User: The target is an HPt domain-containing protein from Rhodoblastus.

Target sequence: MSLAHDEQNRSAPSCPIDLVHLSRQTMGDRALEHEVLALFERQASHIGGKLTTLETGADHVVRADLAHKLKGSARAVGAFAVAKAAENYEHSARAGLMRAMDSRQLQEALAEALGALRELNG

Starting nanobody, numbered sequentially along the chain: QVQLVESGGGLVQAGGSLRLSCTASGYTFSRYSLAWYRQAPGKERELVAAITTRGYTNYADSVKGRFTISRDNTKNTVSLQMDSLKPEDTAVYYCNAFRFNPETGRATEFWGQGTQVTVSS

Model: All the structures and binding outcomes discussed here come from computation, with no measurement behind them.

User: What does Y56L in the binder's CDR2 do?

Model: The mutant ranks higher and becomes the baseline. Y56 lies against the target's P13, S14, C15 and P16, and leucine keeps all but P16. Elsewhere, the target's R30 gains a hydrogen bond to binder S33 and loses its salt bridge to binder E109. A smaller hydrophobic side chain may fit this target loop more comfortably.

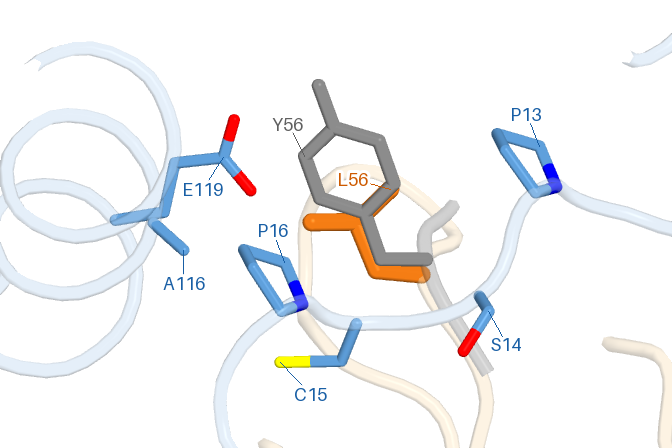
Y56L beside target P13 to P16, with the old side chain gray, the new one orange and target residues blue. Only one of the repeated predictions is pictured each time, with dashes for its possible hydrogen bonds; the text counts only contacts that most of the models share.

User: What about R54L, in the same loop?

Model: It is predicted to be very harmful. R54 rests against the target's E119 and forms a salt bridge with it, whereas the mutant cannot be placed on the target with confidence. Leucine offers a carboxylate no polar partner, which may explain the loss.

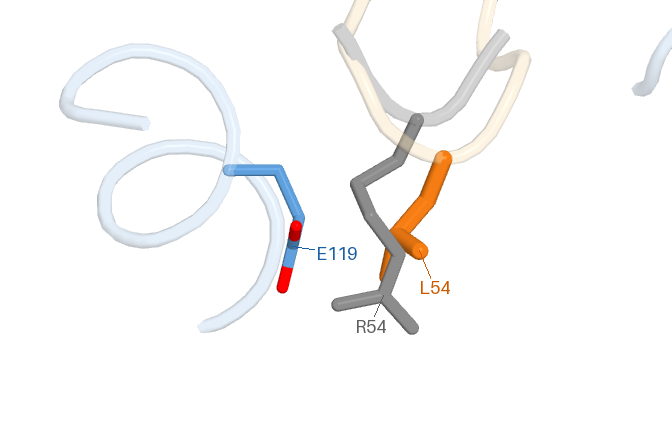
R54L with target E119.

User: How does F98V in CDR3 fare?

Model: It ranks far lower. F98 leans on the target's R30, and with valine no reliable binding arrangement emerges. Aromatic rings pair well with arginine, and a short, branched side chain probably cannot supply that surface.

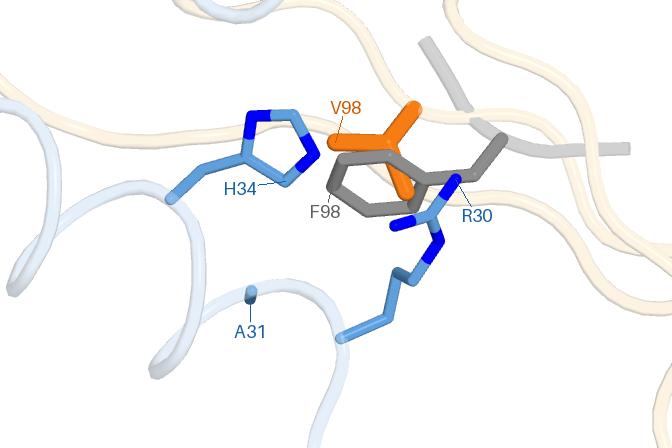
F98V near target R30, A31 and H34.

User: And glutamine there, F98Q?

Model: The modelled interface deteriorates sharply, again leaving the binder's position uncertain. Glutamine is longer than valine, but it is polar and flexible, and apparently no substitute for the ring against target R30.

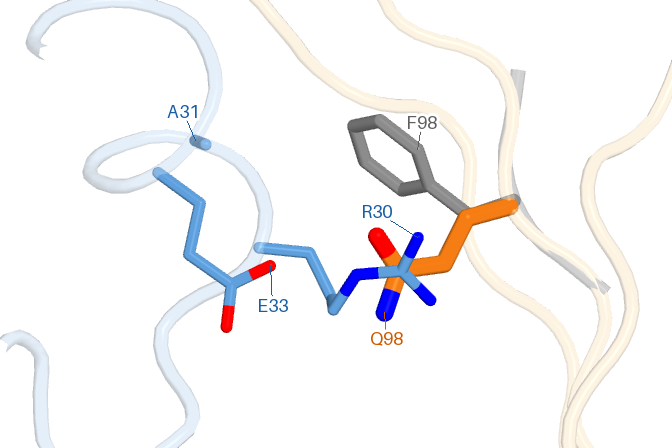
F98Q laid onto the earlier design's pose, near target R30, A31 and E33.

User: What happens with L56V?

Model: This mutant ranks far below the baseline. L56 covers target P13, S14 and C15, while the valine version has no dependable pose. Being hydrophobic is seemingly not enough: valine is shorter and branches next to the backbone, so it may fail to fill the space.

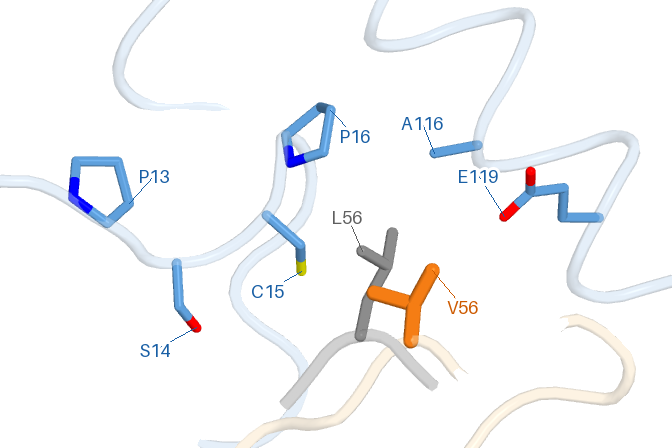
L56V beside target P13 to P16, A116 and E119.

User: What does the neighboring swap G55A do?

Model: It is predicted to be harmless but brings no gain, so glycine stays. Both residues only graze target A12 and P13, suggesting that the added methyl group has little to engage.

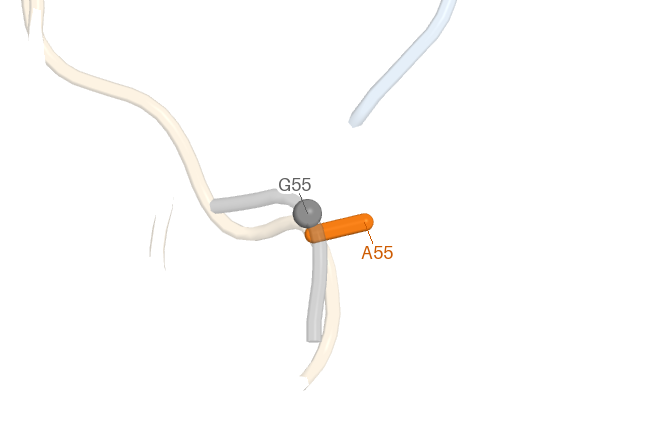
G55A, with no target residue near enough to draw.

User: How about P102N in CDR3?

Model: The modelled interface improves, and the swap joins Y56L in the baseline. Proline brushes target N121, and asparagine brushes both N121 and H34. Such faint contacts hardly explain the gain, though removing proline's backbone constraint might let CDR3 settle better.

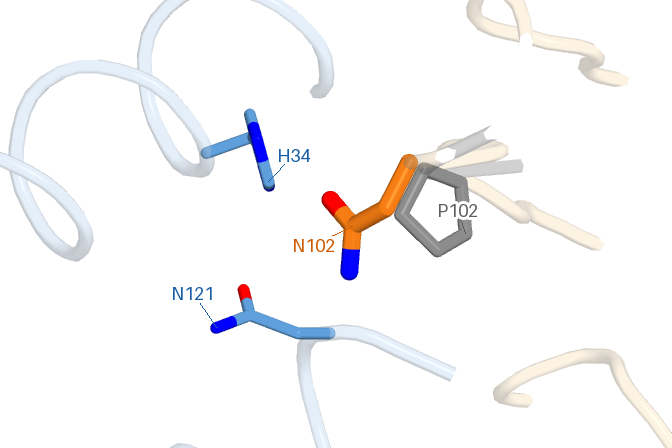
P102N with target H34 and N121.

User: What comes of N58L in CDR2?

Model: The swap is predicted to be severely harmful. N58 hydrogen-bonds to the target backbone at C15 and L19 and sits against C15, D18 and L19. The mutant yields no trustworthy pose. Leucine is similar in size, so the likely problem is losing the amide that satisfies those backbone groups.

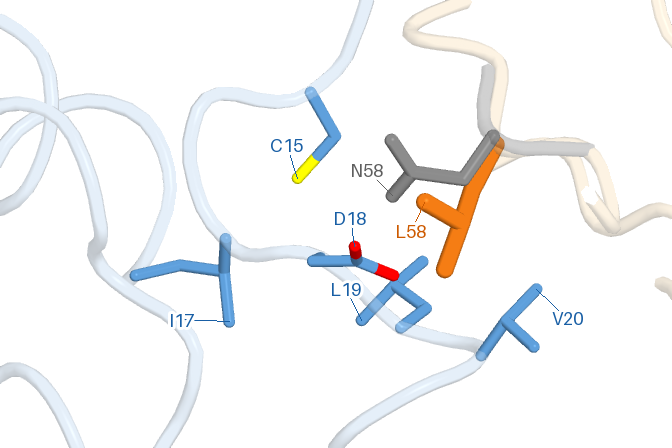
N58L laid onto the earlier design's pose, beside target C15 and I17 to V20.

User: And G105R in CDR3?

Model: It ranks about level with the baseline and is not kept. Neither residue makes lasting contact with the target, so the new charge presumably finds no partner.

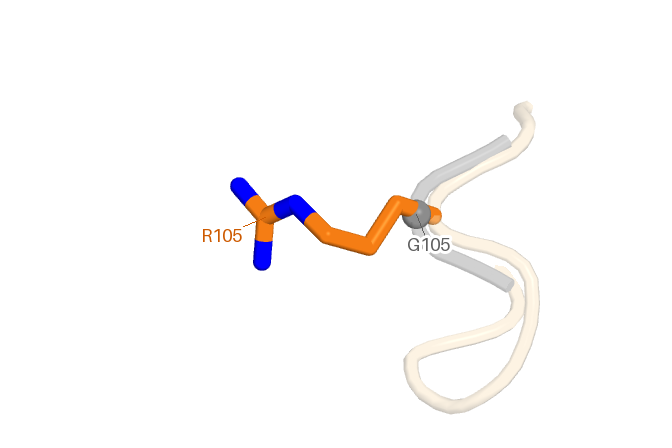
G105R, with no target residue within drawing range.

User: What is the effect of F100Y, also in CDR3?

Model: The modelled interface is essentially unchanged, and F100 stays. Either ring rests on the target's H34, and tyrosine's hydroxyl adds no new interaction.

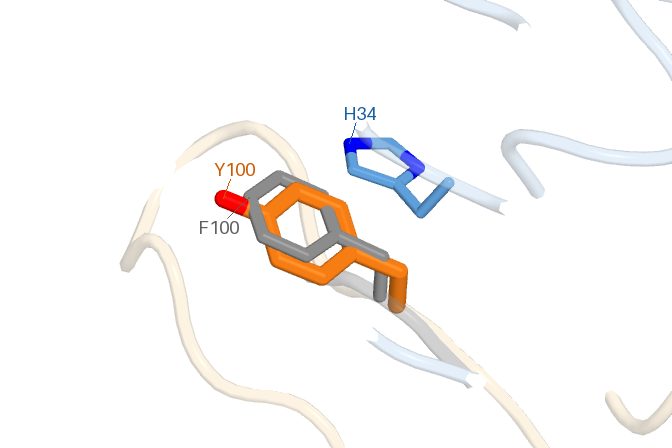
F100Y with target H34.

User: And the larger ring of F100W?

Model: This too is predicted to be harmless, without earning a place in the baseline. Tryptophan keeps the contact with target H34 and adds a hydrogen bond to it. An extra bond need not pay off, perhaps because it only replaces one made with water.

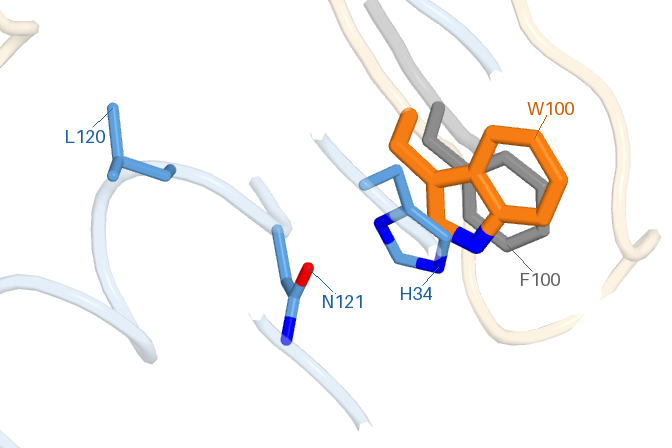
F100W near target H34, L120 and N121.

User: What does A50G in CDR2 do?

Model: It ranks much lower. Alanine's methyl group touches the target's L19, and glycine has no stable target contact. Binder N58 gains a hydrogen bond to the backbone of target I17, and binder A60 meets target V20, but these do not compensate. Glycine may leave a gap beside L19 or loosen the binder's strand.

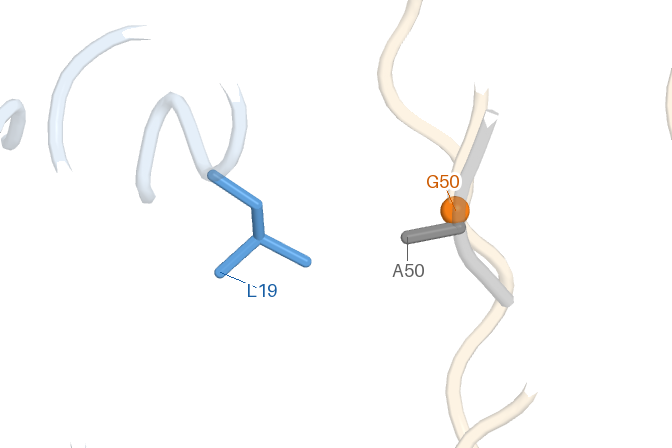
A50G with target L19.

User: How does L56F compare with the baseline?

Model: The modelled interface deteriorates. In the current baseline, L56 touches target P13, S14, C15 and E119. Phenylalanine keeps P13 and C15 and reaches P16, but gives up S14 and E119. With tyrosine and valine also behind leucine, this site seems to select for a particular size and shape.

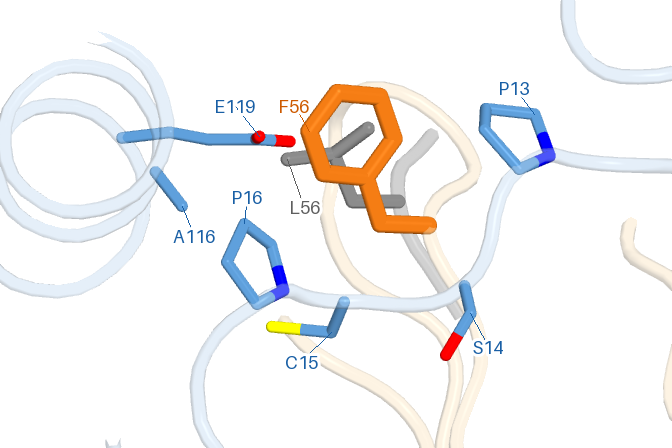
L56F beside target P13 to P16, A116 and E119.

User: What about R54S?

Model: It ranks about the same, so arginine is retained. In this baseline R54 lies against target E119 without a salt bridge, and serine keeps the contact while adding a hydrogen bond. Set beside the leucine result, this suggests that a polar partner for E119 matters more than a positive charge.

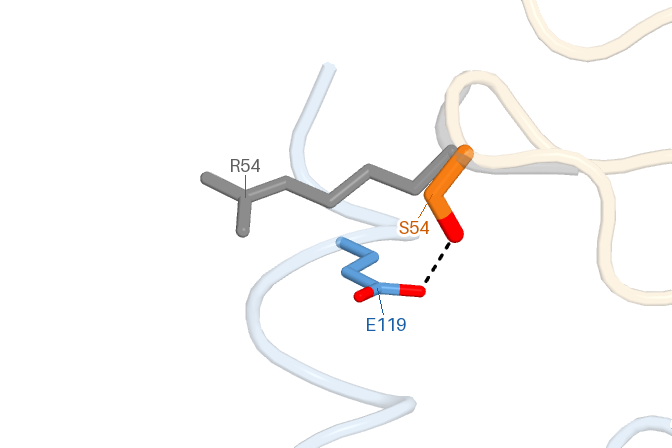
R54S with target E119.

User: What happens with N101R in CDR3?

Model: The modelled interface improves greatly, and this mutant becomes the baseline. N101 has no consistent contact with the target. R101 forms a salt bridge with target E41, lies against N121 and shares a backbone-to-backbone hydrogen bond with it. Arginine's reach and charge plausibly give CDR3 a new anchor.

Other contacts shift too. Binder Y37 replaces S33 in hydrogen-bonding to target R30, and the backbone of binder T53 bonds to target E119. Binder T52 trades target L120 for C15, while binder N58 stops packing against target L19. The gain may therefore extend beyond the salt bridge.

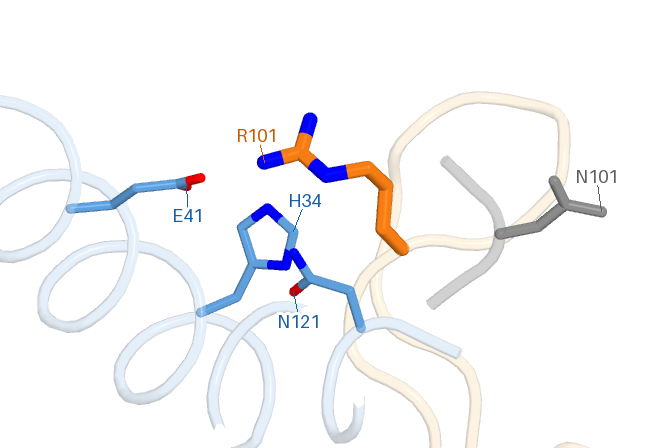
N101R near target H34, E41 and N121, with the old binder laid onto the new pose.

User: How does F98L do on this baseline?

Model: It ranks far lower. F98 now touches both R30 and L120 of the target, and leucine keeps only R30. Also lost are binder T52's packing against target E119, binder F100's backbone hydrogen bond to target H34, and binder R101's backbone bond with target N121. Taken with valine and glutamine, this suggests that the ring supports the surrounding interface.

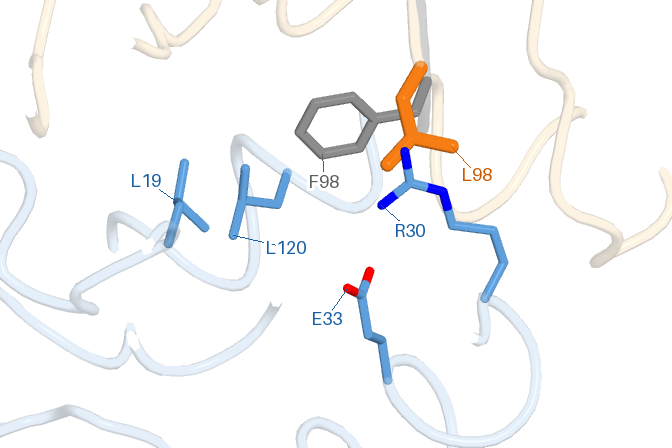
F98L near target L19, R30, E33 and L120.

User: And G55K?

Model: It is predicted to be harmless, with no real benefit, and is left out. Glycine skims target P13 and E119, and lysine merely adds a glancing contact with A12. Despite its charge, it forms no salt bridge with E119.

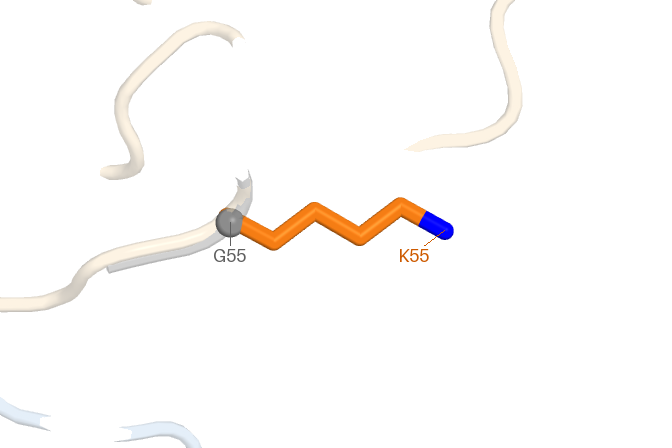
G55K, with no target residue close enough to show.

User: Which design comes out best overall?

Model: The one carrying Y56L, P102N and N101R. It ranks far higher than the starting nanobody, and its interface is predicted with confidence.

Final sequence: QVQLVESGGGLVQAGGSLRLSCTASGYTFSRYSLAWYRQAPGKERELVAAITTRGLTNYADSVKGRFTISRDNTKNTVSLQMDSLKPEDTAVYYCNAFRFRNETGRATEFWGQGTQVTVSS

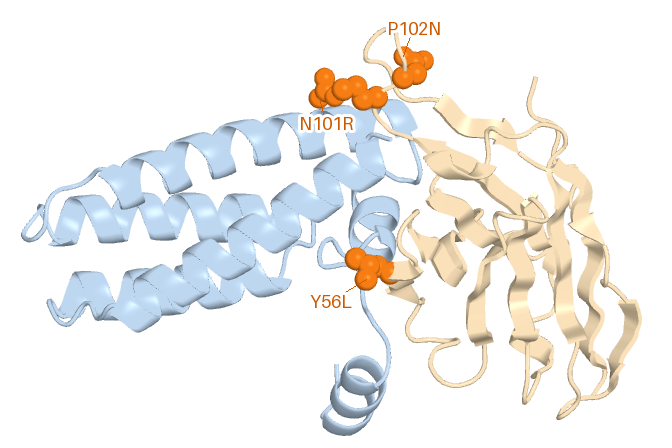
The final complex, with the target pale blue, the binder pale orange and the side chains that differ from the start as orange spheres.

User: What does this target want from a binder?

Model: The predictions favor a binder that holds the target loop from P13 to D18 with CDR2 and the neighboring helices with CDR3.

In CDR2, they favor leucine at 56 against target P13 and C15, and asparagine at 58 to bond with the target backbone, alongside T57's backbone pairing. Alanine at 50 supplies a methyl group for target L19, which framework L47 also covers. Position 54 appears to need a polar side chain, arginine or serine, joining T52 and T53 at target E119.

In CDR3, they favor phenylalanine at 98 against target R30 and L120, with binder Y37, N96 and E109 giving R30 polar partners. Position 100 accepts all three aromatic residues tried against target H34. Arginine at 101 reaches target E41 and N121, and asparagine is preferred to proline at 102.

The swaps they disfavor are leucine at the polar sites 54 and 58, glycine at 50, valine or an aromatic ring at 56, and non-aromatic residues at 98. Adding positive charge at 55 or 105, where it finds no firm partner, brings no predicted gain.